Side chains at the interface of a minibinder and an AraC-family regulator

The binder covers a mostly helical surface of an AraC-family transcriptional regulator from Dyadobacter, possibly a single domain of the protein. Leucine, methionine and aromatic side chains lie there among charged ones. All structures and outcomes below come from computer prediction, not measurement, and real binding may differ.

Target sequence: MINGDESPRYPPVRHDHRQIDDRKRASLLDVMETNYMYNLSLEEYARISNRSLATFKRQFKSLFYTTPGKWLMARRLDYALLMLRTTRKNINEITLECGFENSSHFSRVFKERFGTSPLNYRKSRRAAI

Starting binder, 63 residues: DDEFIEIANKYVREYVRTGDEKVLKELKEFLKENGYEDLFPVFQDMIRSFLGYRRLRRRRRRR

Modelled complex:
């Protein structure tokens, strides 16, 4: 129980309750780690994790301190950068596989995150293929 | 090459679960062997994202 002071020195033993919370966190984390690269809806992630959408959103925010939508956007952009660097898929294919509506939107958010457009990033790395 | 990304992600998952620094070193070596050492910071960012819940709890000021 943290009351601002905190961190007590060392609590002696964890309640079984806390062990259960850690297992719930690990389960949600596992679902996200293994599935973030797929173009799934939040409803689908919730279903895979055996949670209602409302419970999924609430538990996600409490465990990751951000919304699932923001978290997934960032991970999908990371995945897109990996595909640009390591595959021959064209920009449109990558856009669709990462769940973006269209390449203009993808390019804008990609540039916002990485400082360069997907096309320019690939051009600077084209020797990789 | 989907297989490359899948293998790299397995290293990420293993590191996130164990905290074993040897796994992180192996990931870096795997990237280097495949000519993708420049991607290591991207994987570090992904790892940081998965570990964020722990860092946020530890990062809270000790007040």
């Amino acid at each position: 129980m943290i009351n601002g002071d905190e961190s007590p020195r060392y609590p002696p033993v964890r309640h079984d309750h806390r062990q259960i919370d850690d297992r719930k966190r690990a389960s949600l984390l596992d679902v996200m780690e293994t599935n973030y690269m797929y173009n799934l809806s939040l409803e689908e992630y919730a279903r895979i994790s055996n949670r209602s959408l409302a419970t999924f959103k609430r538990q996600f925010k409490s465990l990751f301190y951000t919304t699932p939508g923001k978290w997934l956007m960032a991970r999908r952009l990371d995945y897109a950068l990996l595909m640009l660097r390591t595959t021959r898929k064209n920009i449109n294919e990558i856009t669709l596989e990462c769940g973006f509506e269209n390449s203009s939107h993808f390019s804008r958010v990609f540039k916002e995150r990485f400082g360069t457009s997907p096309l320019n990033y690939r051009k600077s790395r084209r020797a990789a293929i | 090459d989907d297989e490359f990304i899948e293998i790299a992600n397995k290293y990420v998952r293993e590191y996130v679960r164990t905290g074993d620094e040897k796994v992180l070193k192996e990931l870096k070596e795997f990237l280097k062997e495949n000519g993708y050492e420049d991607l290591f910071p991207v994987f570090q960012d992904m790892i940081r994202s998965f570990l964020g819940y722990r860092r946020l709890r530890r990062r809270r000021r000790r007040r």

At the start, the binder's first helix lies against target Y79, L82, M83 and T86. Its third helix runs from target R85 past D78 to W71, and its fourth reaches target L63 and Y65. Each step edits the current lead, initially this design, and is compared with it. Edited residues always belong to the binder.

Step 1. D38W removes salt bridges to target R85 and R125, while R54S replaces an arginine that only grazes target R25. The pair ranks far worse, and the model cannot place the binder with confidence. Losing an acid between two arginines is a plausible cause, though the edits are not separated.

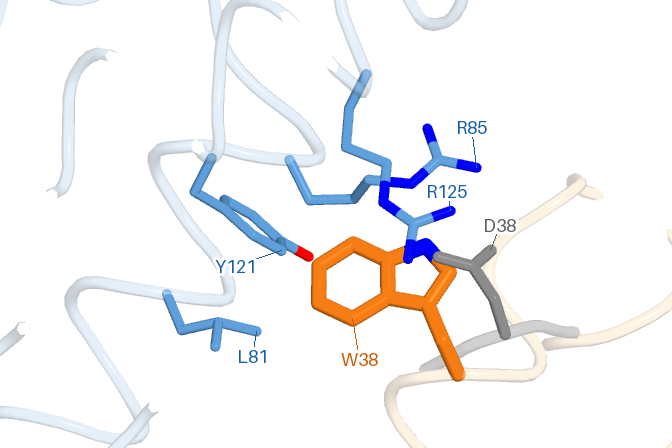
D38W, overlaid on the earlier pose near target R85 and R125, with the old side chain gray, the new one orange and target residues blue. These views use one predicted model apiece and draw its polar contacts as dashes; the text follows the consensus of the predictions, so the two can differ.

Step 2. S49G removes a serine that hydrogen-bonds to target R75, and Y53E replaces a ring resting on target L63 and Y65. The ranking is essentially unchanged, so the lead stays. G49 makes a backbone hydrogen bond to target W71, E53 brushes target F64 and Y65, and binder R54 settles against Y65. These new contacts may offset the lost ones.

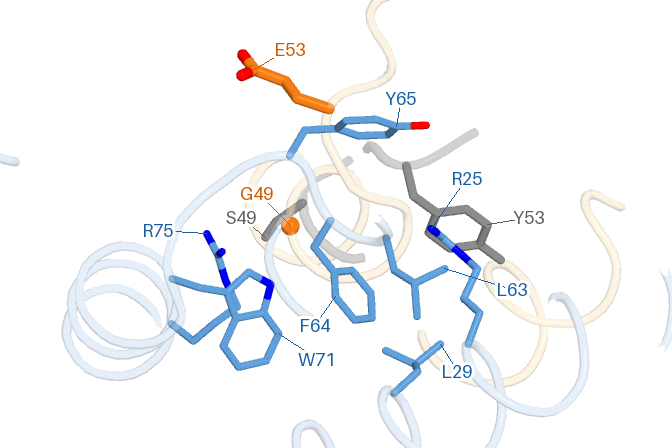
S49G and Y53E near target L63, Y65, W71 and R75.

Step 3. L39I alters a leucine lying against target L82 and R85, and L56A shortens one that touches target Y65. The variant comes out level in the prediction and is not kept. Both new residues retain their partners, and binder V42 adds contact with target L82, suggesting that neither site strictly needs leucine.

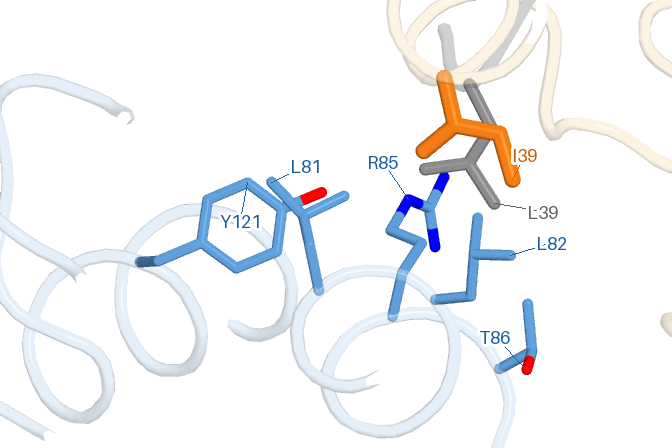
L39I beside target L82 and R85.

Step 4. D1E lengthens a residue whose backbone hydrogen-bonds to that of target T86, and R13N shortens one lying against target E33. Together they are predicted to impair binding. N13 still reaches E33, but E1 has no lasting partner. The lost backbone bond may matter, as may the loss of positive charge near a glutamate.

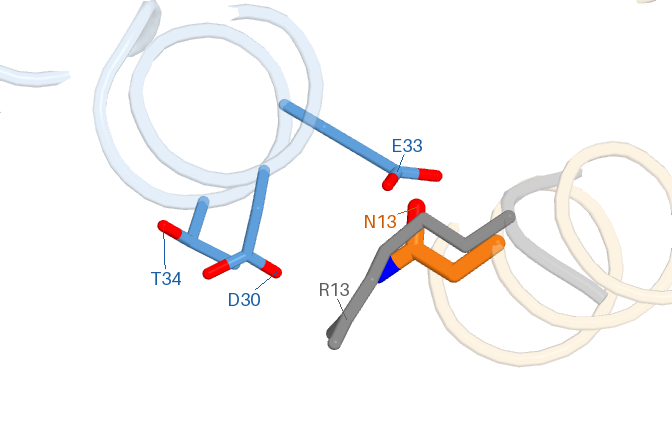
R13N near target D30, E33 and T34.

Step 5. S49I replaces the serine bonded to target R75, and L56Y enlarges the leucine on target Y65. The calculation disfavors the pair. I49 touches R75 but offers no side-chain hydrogen bond, Y56 loses contact, and the binder shifts. Binder Y53 gains target W71, but binder F50 leaves target L29 and binder D45 approaches the like-charged target D78. Added bulk may be displacing the helices.

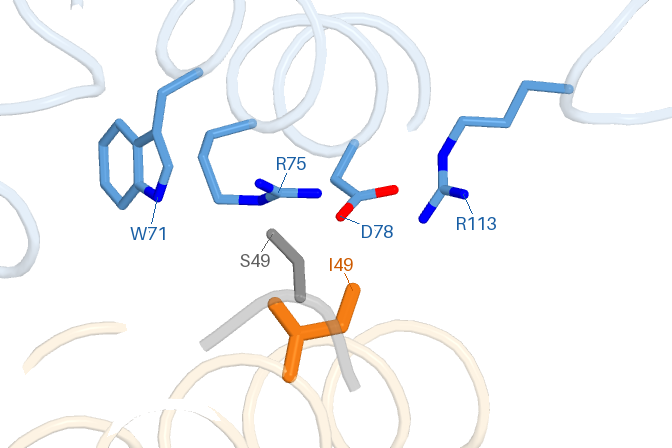
S49I near target W71, R75 and D78.

Step 6. E3R and D45R reverse the charges of two residues that have no persistent contact with the target. This design ranks better and becomes the current lead. R3 remains free, whereas R45 forms a salt bridge with target D78, and binder V42 gains target L82. The bridge is the likeliest explanation, despite the nearby positive charge of target R113, although E3R could contribute through overall charge.

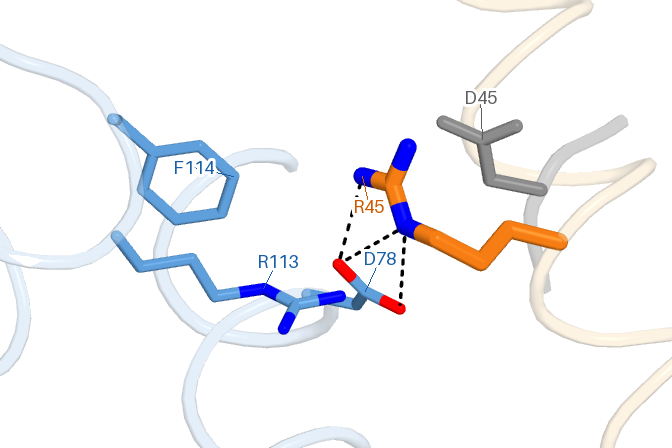
D45R near target D78, R113 and F114.

Step 7. I5W enlarges a residue seated on target L82 and M83, and V42A trims one touching target D78, L81 and L82. The variant falls far behind in the prediction, with no reliable placement on the target. Tryptophan may crowd this hydrophobic patch, alanine may leave a gap in it, or both.

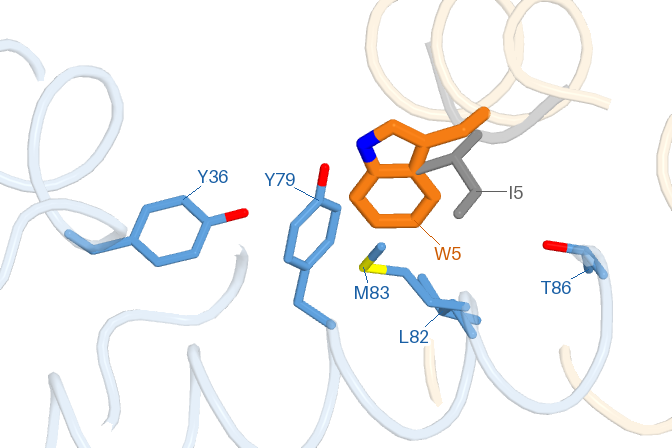
I5W, overlaid on the earlier pose near target Y79, L82 and M83.

Step 8. V42Y puts a ring in place of that same valine, while F50Q replaces a phenylalanine contacting target L29, E33, W71 and R75. Binding is predicted to be much weaker, and the docking is again uncertain. Tyrosine could be too large for the valine's space, and polar glutamine is probably a poor substitute for a broad nonpolar ring.

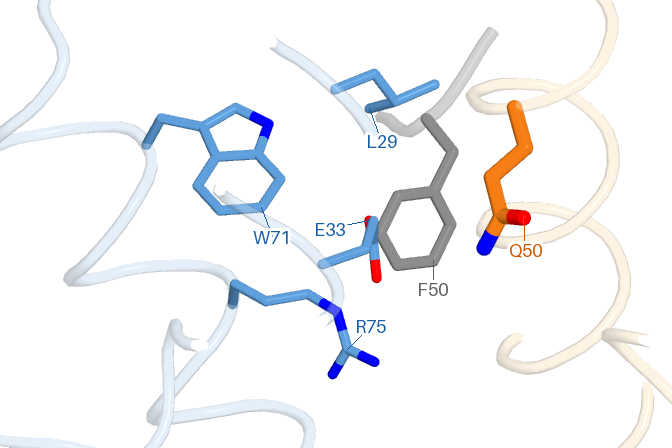
F50Q near target L29, E33, W71 and R75.

Step 9. F50W enlarges the ring at that site, and R58Q removes a salt bridge to target D21. The result ranks far worse. W50 keeps target E33, W71 and R75 and exchanges L29 for M32 and Y36, while Q58 makes no regular contact. Either an awkward fit of the larger ring or the missing bridge could be responsible.

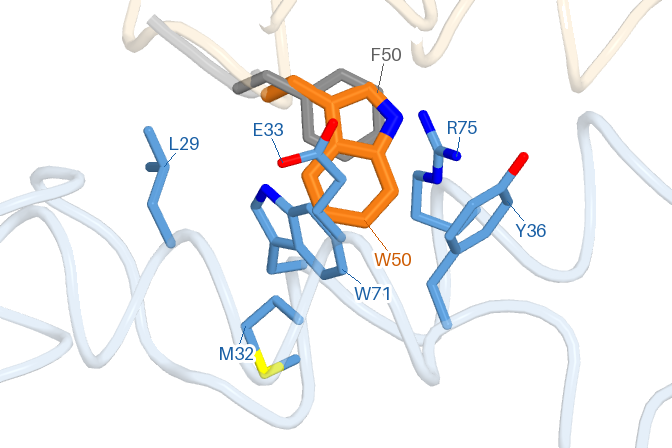
F50W among target L29, M32, E33, Y36, W71 and R75.

Step 10. F4T shrinks a ring lying on target T86, and R17Y replaces an arginine with no settled partner. The calculation strongly disfavors this pair. T4 loses the target, Y17 meets target A26, and the binder moves, bringing its M46 against target R75. The phenylalanine may help hold the first helix in place, or the new tyrosine may draw it aside.

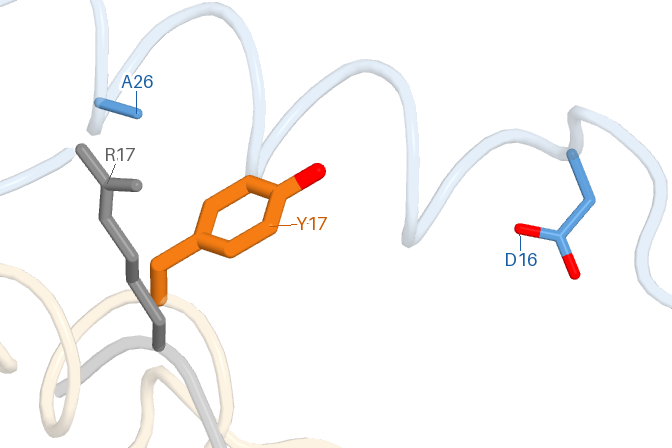
R17Y near target D16 and A26.

Step 11. F50W, at the ring between target L29 and W71, is now paired with R54S, at an arginine with no stable contact in the current lead. Predicted binding is greatly impaired. W50 holds only target E33 and R75, and S54 skims target Y65. Two poor results with different companions cast suspicion on the tryptophan, although R54S also featured in step 1.

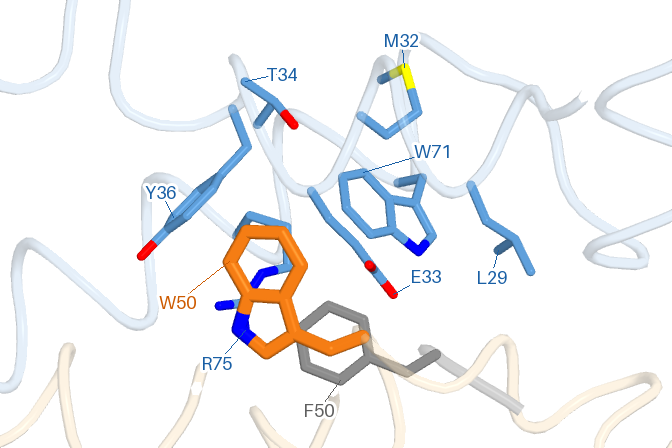
F50W near target E33, W71 and R75.

Step 12. D1Y replaces an aspartate that here touches target T87, and V42L extends the valine on target D78, L81 and L82. The design comes out far behind in the prediction. Y1 just reaches target T86. L42 trades target L81 for F114 and I129, and binder R45 also gains I129. Meanwhile binder D2 loses its bridge to target K89, and binder I5 leaves target L82 and M83. Loosening the first helix seems to cost more than the additions supply.

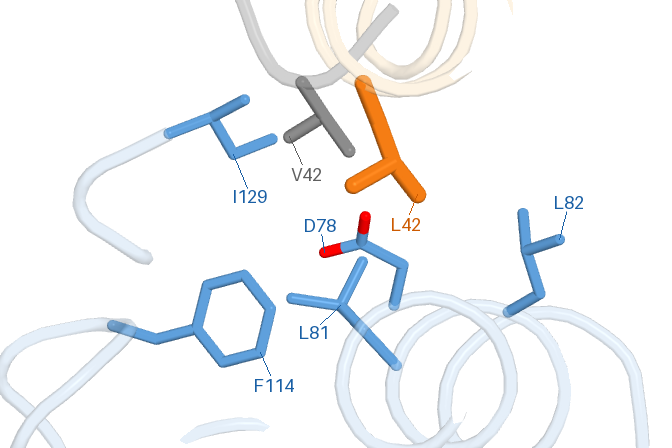
V42L among target D78, L81, L82, F114 and I129.

Step 13. D38E lengthens the acid paired with target R85, and L39F enlarges the leucine against target L82 and R85. This variant ranks far worse. Both residues keep those partners, binder F50 gains target Y36, and the backbone of binder G35 loses its hydrogen bond to R85. Crowding is possible, but the contacts do not explain so large a drop.

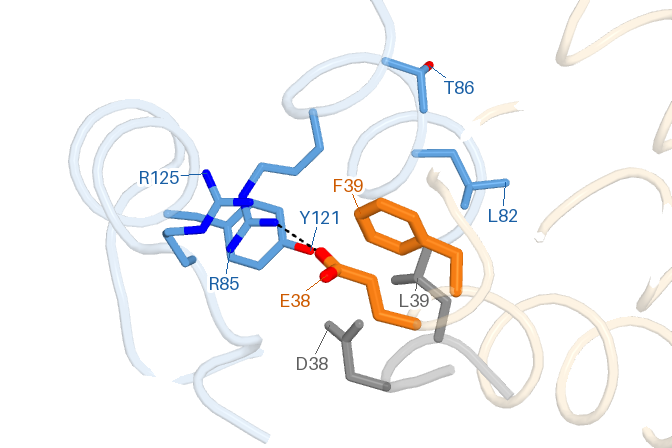
D38E and L39F near target L82, R85 and R125.

Step 14. N9M replaces an asparagine without a consistent partner, and S49G removes the side chain of a serine that now touches target W71 and bonds to it through the backbone. The pair is favored by the calculation and becomes the current lead. G49 keeps that bond, M9 grazes target Y36, and binder F50 gains the same tyrosine, although binder G35 loses its bond to target R85. Slightly closer nonpolar packing may explain the gain. S49G was part of a neutral pair in step 2, so its share is unclear.

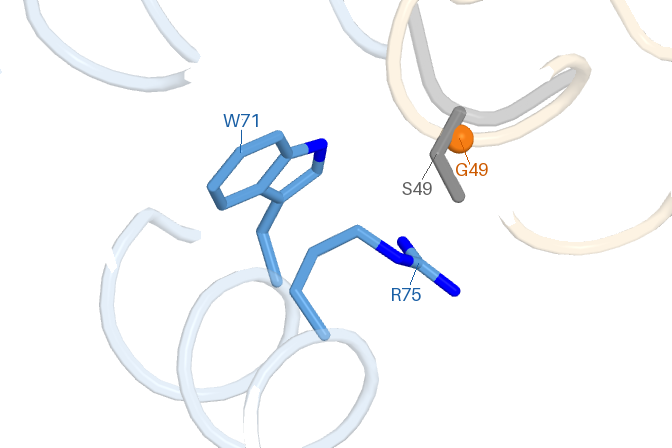
S49G beside target W71 and R75.

Step 15. F4I changes the ring on target T86, and R13I changes the arginine against target E33. The binder is predicted to bind far more weakly. I4 hardly reaches T86 and I13 stays on E33. The pose moves, with binder R17 bridging to target D30 and E33 and binder G35 regaining target R85. As in step 10, losing F4 coincides with a shift, which suggests that the ring steadies the binder.

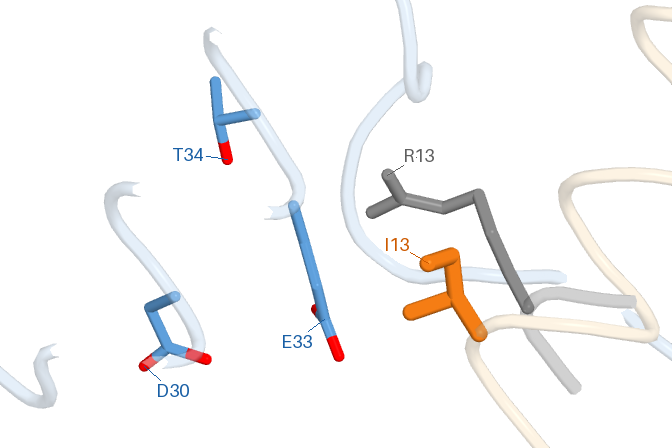
R13I near target D30, E33 and T34.

Step 16. I5L moves the branch point of a side chain lying on target Y79, L82 and M83, and R13K swaps the basic group at target E33. The variant is predicted to bind more tightly and takes over as the current lead. L5 keeps all three partners, while K13 touches E33 only lightly. Binder M9 gains target Y79, binder M46 gains target Y36, and the binder's own Y36 hydrogen-bonds to the backbone of target R85. The helices appear to seat better, though neither edit can be credited alone.

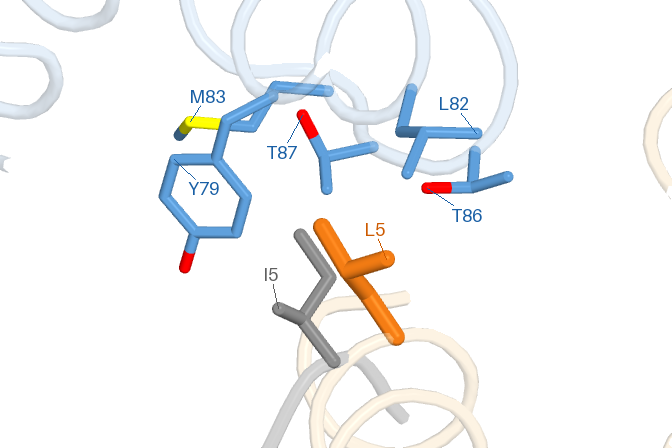
I5L against target Y79, L82 and M83.

Step 17. D2E lengthens the acid bridged to target K89, and I7K puts a charge at a position that does not engage the target. The calculation finds little difference, and the lead is retained. E2 keeps the bridge and also lies along K89, K7 stays free, and binder Y53 loses target R25. Either acid appears able to serve here.

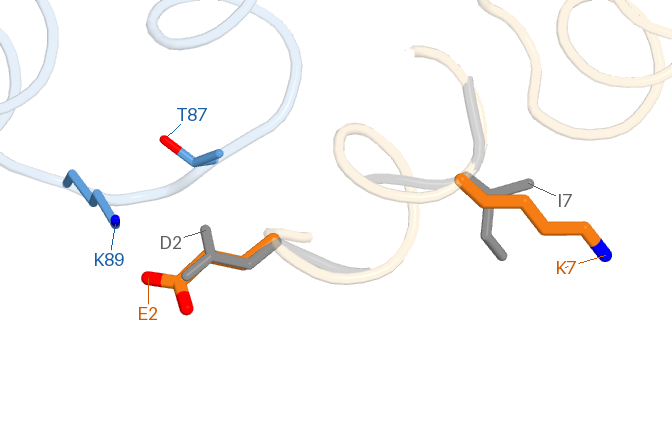
D2E and I7K, with target T87 and K89.

Step 18. D1T replaces the residue whose backbone bonds to target T86, and G49R adds a long side chain where the backbone bonds to target W71. The pair ranks worse. Both bonds disappear, and T1 only brushes T86 and T87. R49 contacts target W71 and A74 and bridges to D78, but lies near target R113. Binder Y36 loses its bond to target R85, and binder V42 leaves target L81. With binder R45 already serving D78, a second arginine may add too little to offset these losses.

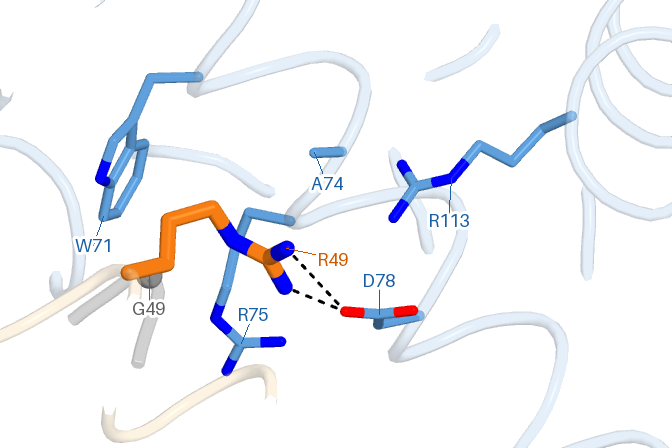
G49R among target W71, A74, R75, D78 and R113.

The best design overall is the lead from step 16, carrying E3R, I5L, N9M, R13K, D45R and S49G. It ranks far better than the start, and its predicted interface is confident.

Final binder: DDRFLEIAMKYVKEYVRTGDEKVLKELKEFLKENGYEDLFPVFQRMIRGFLGYRRLRRRRRRR

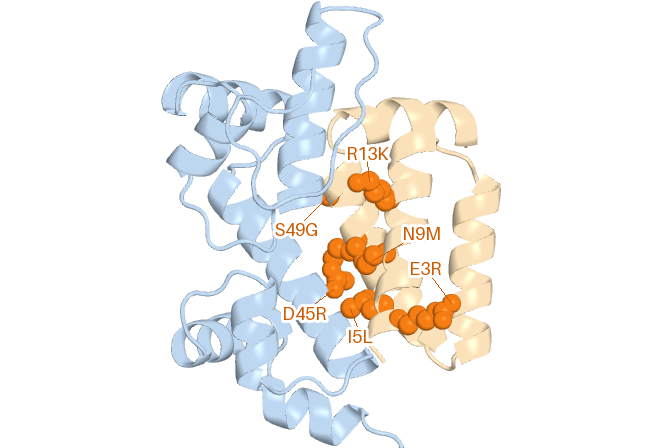
The whole final complex, with the target pale blue, the binder pale orange and the changed side chains as orange spheres.

Because the edits come in pairs, the preferences of this target are inferences. The predictions favor moderately sized nonpolar side chains over target Y79, L81, L82 and M83: binder L5, M9, L39, V42, F43 and M46, with isoleucine tolerated at 39. They favor phenylalanine at binder position 4, against target T86, and at 50, against target W71 and R75. Around this core, they favor complementary charges: an acid at binder 2 for target K89, aspartate at 38 for target R85, and arginine at 45 for target D78. Binder 13 fares best when basic, and 49 when small, with its backbone bonded to target W71.

The calculation disfavors every variant that replaces binder D1, F4, D38, V42 or F50, as well as those with a large aromatic at 5 or 39 or bulk at 49. New contacts that come with a shifted pose or a loosened first helix are also best avoided, since they do not improve predicted binding here.